Designing a minibinder against an Actinomycetes ester cyclase

An arginine on a helix is the landmark of this site on an ester cyclase from Actinomycetes. The same helix offers leucines, and the site also takes in an acidic loop and a largely hydrophobic one.

Target sequence: MSIEVNKEVARRYYEEFVNQRRLDVVDEIIAEDAVDEAAGGQGRDGFRQHATWLWETVEDVRTTITELVAEDDRVVVYWRMDGVHRGNMFGVPGTGRRFVGHSVSHLTFRDGQVVRYRVLPDRLGILQQVTP

Starting minibinder, 89 residues: SKEIRIQKKLLQKVKKLKKQAYKAFADGDGELAQAKIAEALSVADELRKRLEASDPADKEIESLTIQSENVTADVKALGLFIKIKLAEQ

The binder's third helix runs from the target's E37 to G40 loop, across that arginine, R123, and on toward T131. Its first helix meets the target's F90 to P93 loop. All structures here are predicted, and each substitution's effect is inferred from the computed interface rather than measured. Each mutant is made from and compared with the template, meaning the best design so far.

1. Would Q67S be considered an affinity-maturing change? No, it erodes predicted affinity. The binder's Q67, on the third helix, rests against target G40, whereas the shorter serine only grazes it. Glycine leaves the loop's backbone exposed, and the reach of glutamine probably helps to cover it. The starting design remains the template.

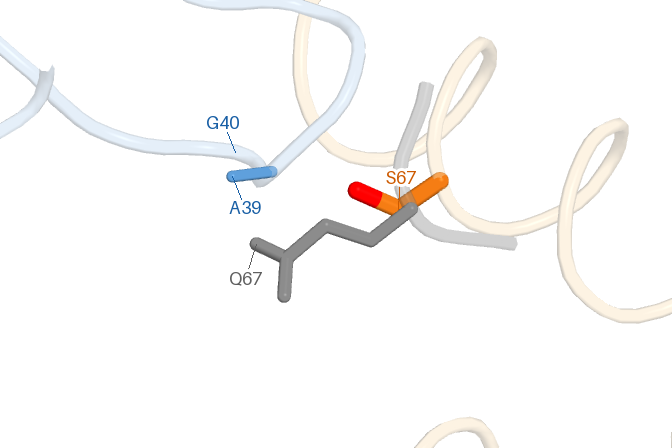
Q67S beside target A39 and G40, with the old side chain in gray, the new one in orange and target residues in blue. Throughout, dashed lines are the polar contacts of just the one model drawn; only those that persist from model to model count as bonds in the text.

2. Does Y22F improve or worsen modelled binding? It worsens it greatly. Y22, on the binder's first helix, lies against target V92, P93 and T131, and with phenylalanine the binder can no longer be placed reliably. Only the hydroxyl is removed, which suggests that it matters, although the contacts show no hydrogen bond to explain why. Y22 stays.

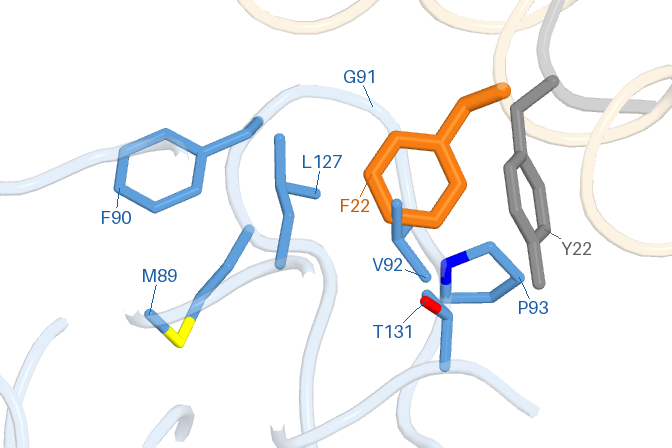
Y22F laid onto the template's pose, with target residues including V92, P93 and T131.

3. Is K19E likely to be harmful to binding? No, it is predicted to be neutral. Lysine and glutamate at this first-helix position both just brush target N88 and G91. Neither partner is charged, which may be why reversing the charge matters so little. The template keeps K19.

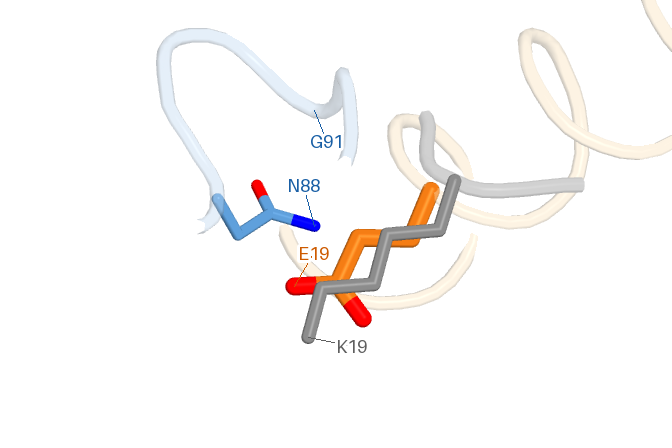
K19E beside target N88 and G91.

4. Could S63G give the binder a tighter hold on the target? No, a looser hold is predicted. S63, on the binder's third helix, hydrogen bonds to the backbone of target G40. Glycine loses that bond and has only a faint contact with target E37. The missing hydroxyl is a likely cause, and glycine's flexibility may also weaken the helix. S63 is retained.

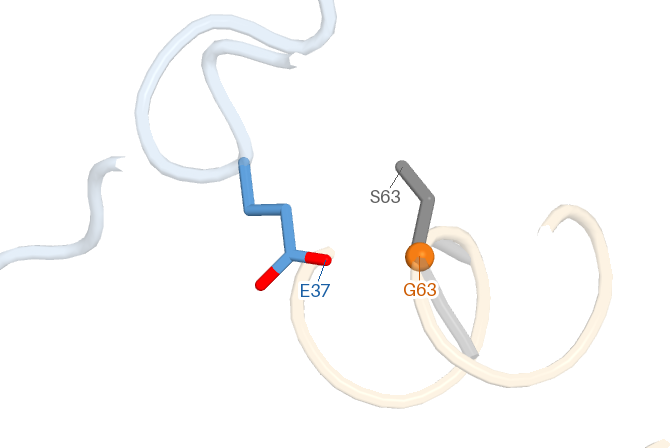
S63G near target E37, with the old binder laid onto the new pose.

5. Is predicted binding worse or better with F81K? Much worse. F81, on the binder's third helix, nestles among target L124, L127, Q128 and T131, while the mutant has no dependable docked position. Lysine presumably covers this largely nonpolar patch less well than a ring does, and its charge would be costly to bury. F81 stays.

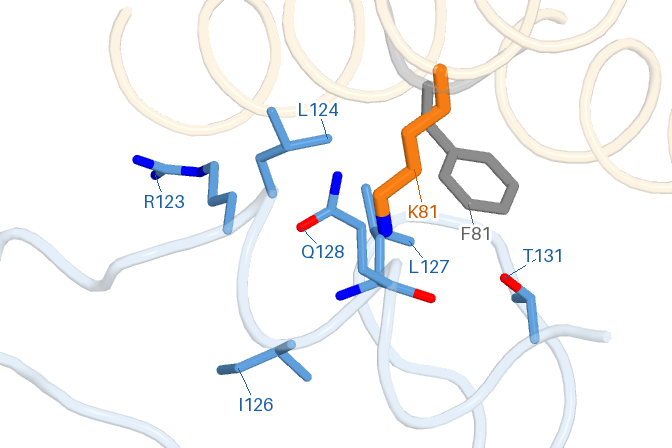
F81K laid onto the template's pose, with target residues including L124, L127, Q128 and T131.

6. Would D74L be expected to mature affinity? No, predicted affinity falls sharply. D74, on the binder's third helix, forms a salt bridge with target R123 and touches target F90. The mutant's placement is uncertain. Leucine might suit a phenylalanine neighbour, but it cannot pair with arginine's charge, a plausible reason for the loss. D74 is kept.

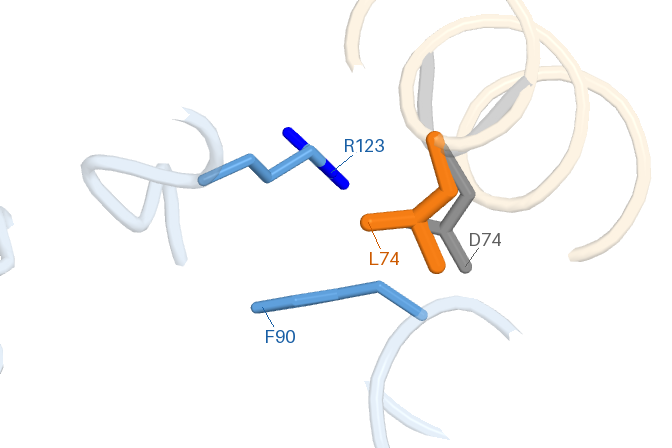
D74L laid onto the template's pose, beside target F90 and R123.

7. Can you tell whether Y22D improves or worsens binding? It worsens predicted binding by a wide margin. Aspartate replaces the broad ring lying against target V92, P93 and T131 with a short, charged group, and no reliable complex emerges. Lost nonpolar coverage may contribute, though the phenylalanine mutant shows that a ring alone is not enough. The template is unchanged.

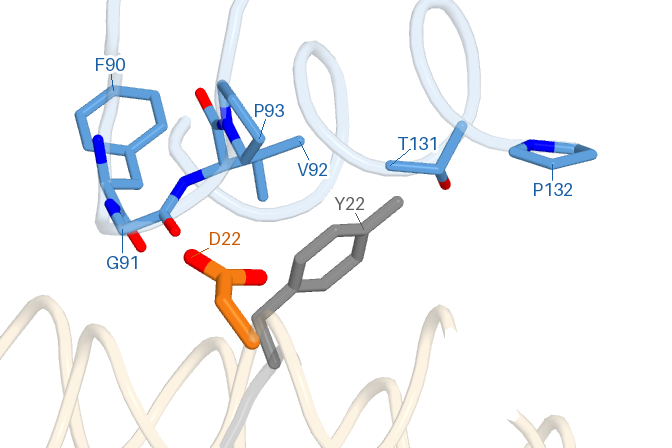
Y22D laid onto the template's pose, with target residues including V92, P93, T131 and P132.

8. Is D74Y likely to harm binding? Yes, it is predicted to be very harmful. Tyrosine could in principle stack against target F90 or R123, but the mutant yields no trustworthy arrangement in which to look for this. Like leucine, it adds bulk and removes the negative charge, so the salt bridge again looks important. D74 remains.

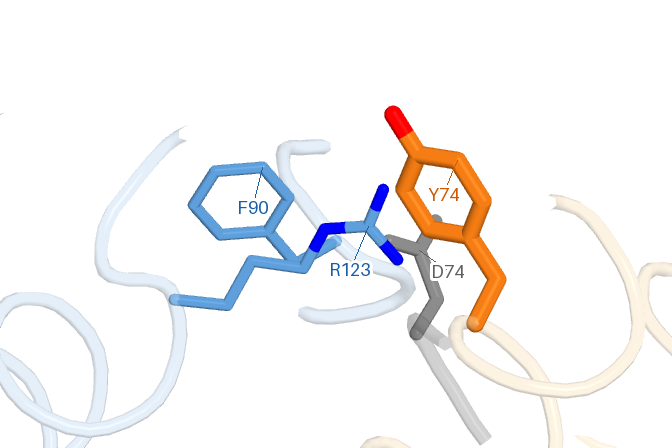
D74Y beside target F90 and R123.

9. Could K18Y tighten the binder's hold? No, the modelled hold is far looser. K18, on the binder's first helix, lies along target F90 and G91, and with tyrosine the binding geometry becomes uncertain. A slender, flexible chain may follow this loop in a way that a rigid ring cannot. The substitution is dropped.

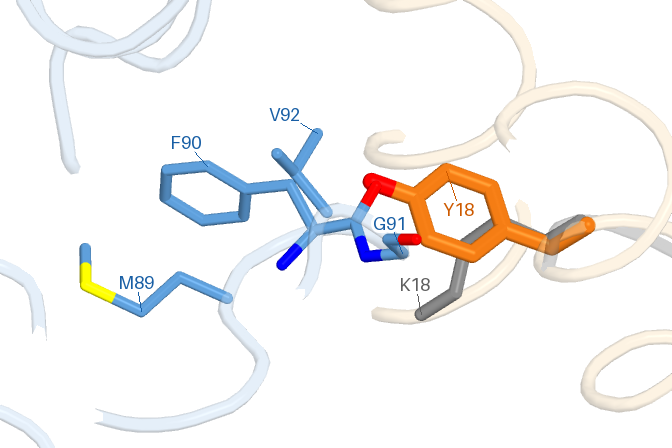
K18Y laid onto the template's pose, beside target M89, F90, G91 and V92.

10. Is computed binding worse or better with I66Y? Far worse. I66, on the binder's third helix, sits against target E37. Tyrosine keeps that contact, reaches target R118 and hydrogen bonds to the backbone of target V119. These additions do not explain the result, and they show that extra contacts need not make a better design. The template stays as it is.

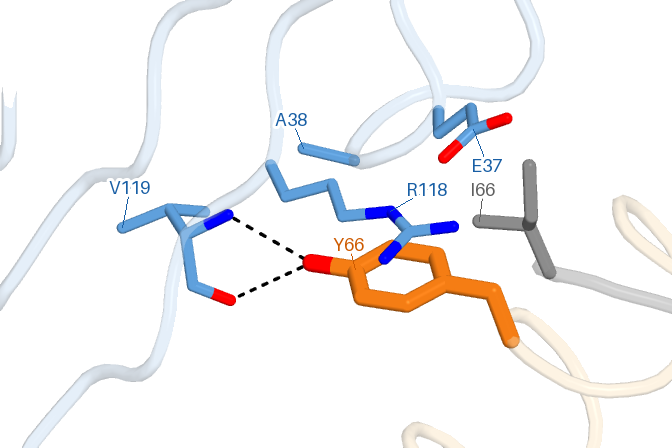
I66Y among target E37, A38, R118 and V119.

11. Would Y22K count as an affinity-maturing change? No, it severely erodes predicted affinity. With lysine replacing the ring against target V92, P93 and T131, the binder finds no convincing position. Phenylalanine, aspartate and lysine all fall well short, suggesting that this spot favors tyrosine's ring and hydroxyl together. Y22 is kept.

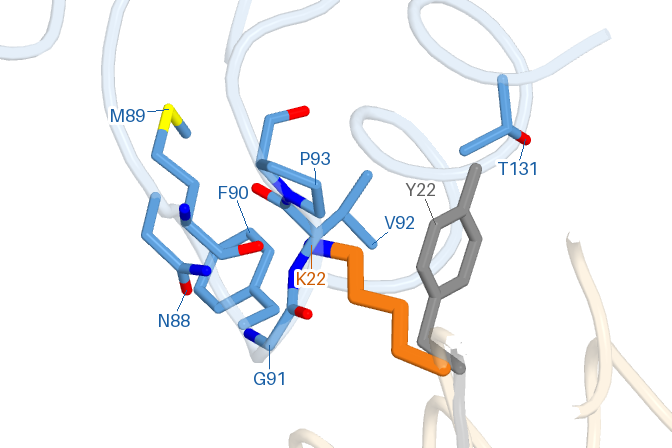
Y22K laid onto the template's pose, with the target's N88 to P93 loop and T131.

12. Does I84Q improve or worsen binding to the target? It improves predicted binding. I84, late in the binder's third helix, makes no consistent contact with the target, while glutamine lightly touches target L124 and Q128. A polar amide may suit the edge of the interface better than a hydrophobic group, but such faint contacts leave the reason open. This mutant becomes the template.

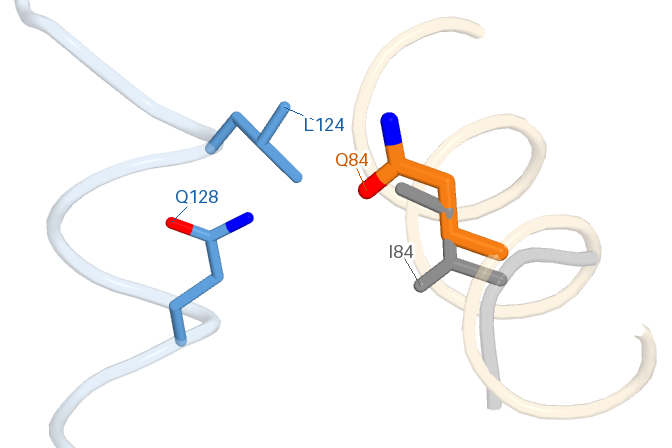
I84Q beside target L124 and Q128.

13. Is K18M likely to be harmful to binding? No, it is predicted to be beneficial. Methionine lies against target F90 and G91 just as lysine does. It is similarly long and flexible but uncharged, which probably suits this hydrophobic loop. Given the tyrosine result, shape seems to matter as well as nonpolar character. K18M joins I84Q in the template.

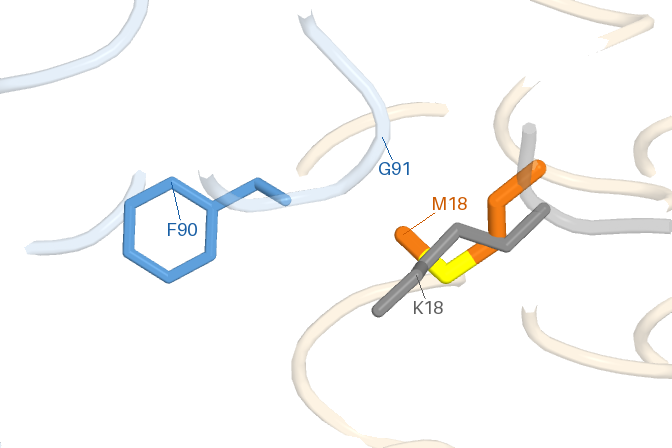
K18M beside target F90 and G91.

14. Could D74P give a tighter hold? No, a far looser one is expected. Proline removes the carboxylate that pairs with target R123, and the mutant cannot be docked with any certainty. Proline also tends to disrupt helices, but loss of the charge is what it shares with leucine and tyrosine here. The template keeps D74.

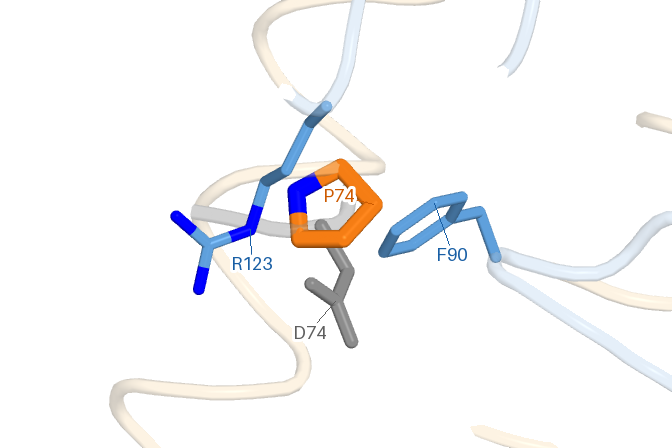
D74P laid onto the template's pose, beside target F90 and R123.

15. Is modelled binding worse or better with I66N? Better. In the template, isoleucine touches target E37 and G40, and asparagine retains the contact with E37. Nearby, the binder's E62 gains a contact with target V35 and a hydrogen bond to target Q42. A compact polar residue may let the helix settle against this acidic loop better than isoleucine or bulky tyrosine does. I66N is carried forward.

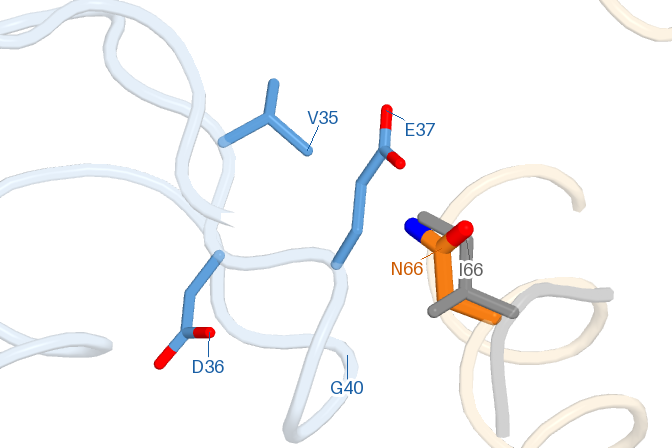
I66N beside target V35, D36, E37 and G40.

16. Would A77L mature the binder's affinity? No, computed affinity drops steeply. A77, on the binder's third helix, sits against target R123, about one turn from the binder's D74. The leucine mutant has no reliable bound arrangement. The larger side chain probably crowds the arginine and may disturb its salt bridge. A77 stays.

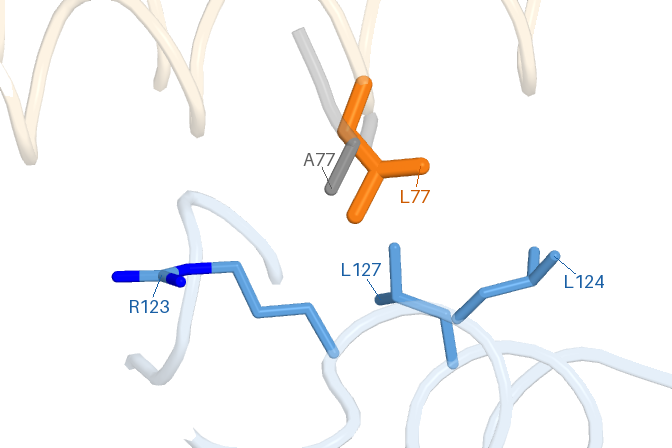
A77L beside target R123, L124 and L127.

17. Does K19E improve or worsen binding on the present template? Neither; it looks neutral in the prediction. Where lysine only skims target N88 and G91, glutamate now hydrogen bonds to N88 and rests against G91. The closer contact brings no clear gain, perhaps because a bond at the rim merely replaces bonds to water. K19 is retained.

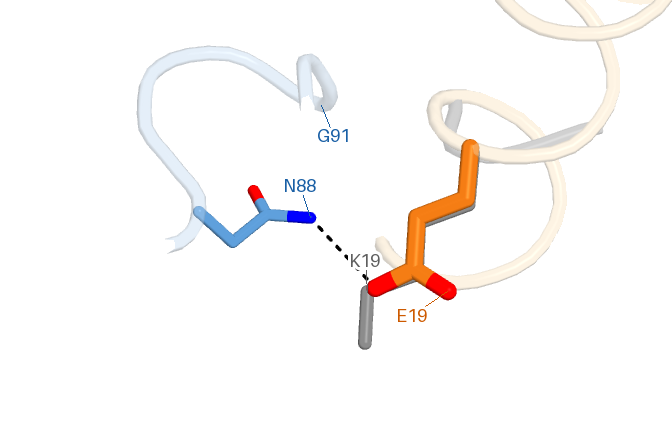
K19E with target N88 and G91.

18. Is A73I likely to hurt binding? Yes, the predicted harm is large. Both alanine and isoleucine at this third-helix position touch target R123, but in the mutant the binder's E62 loses its contact with target V35 and its hydrogen bond to target Q42. The branched side chain may wedge the helix outward, with effects several turns away. The template keeps A73.

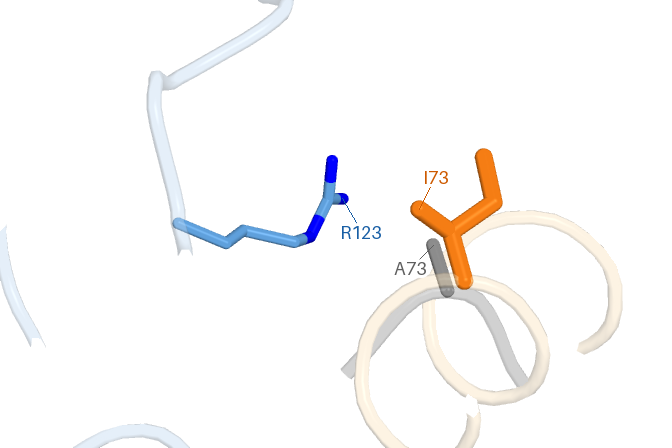
A73I beside target R123.

The best design overall combines K18M, I66N and I84Q. It is predicted to bind far better than the starting design, and its interface is modelled with confidence.

Final sequence: SKEIRIQKKLLQKVKKLMKQAYKAFADGDGELAQAKIAEALSVADELRKRLEASDPADKEIESLTNQSENVTADVKALGLFIKQKLAEQ

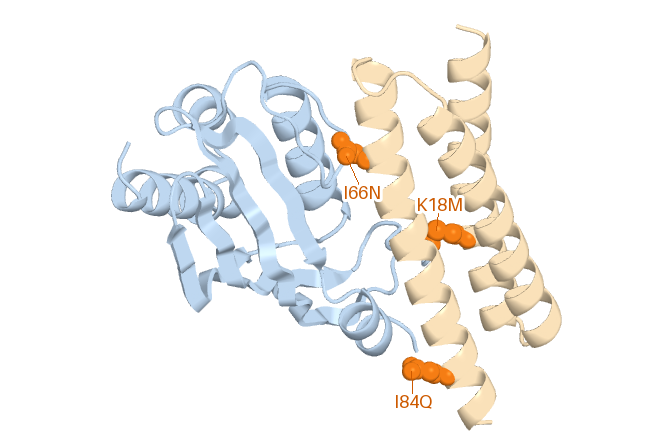
The whole final complex, with the target in pale blue, the binder in pale orange and the side chains that differ from the start as orange spheres.

The predictions favor a binder that meets target R123 with an acid flanked by small residues: D74 for the salt bridge, with A73 and A77 leaving room. They also favor aromatic side chains on the nonpolar surfaces, with the binder's F81 against target L124, L127, Q128 and T131, and its Y22, hydroxyl included, against target V92, P93 and T131. Target F90 and G91 are best served by a flexible, uncharged chain, methionine, at binder position 18.

Along the acidic loop, the preferred binder side chains are polar. N66 meets target E37, Q67 is favored over a shorter serine, and S63 and E62 hydrogen bond to target G40 and Q42 respectively. The binder's N70 bonds to the backbone of target E37 and A38, though no mutant tests its importance. At the rim, glutamine is favored over isoleucine at binder position 84, and position 19 accepts either charge. The changes to avoid in the binder, according to the predictions, are removing the acid at 74, adding bulk at 73 or 77, putting tyrosine at 18 or 66, placing glycine at 63, and giving up Y22 or F81.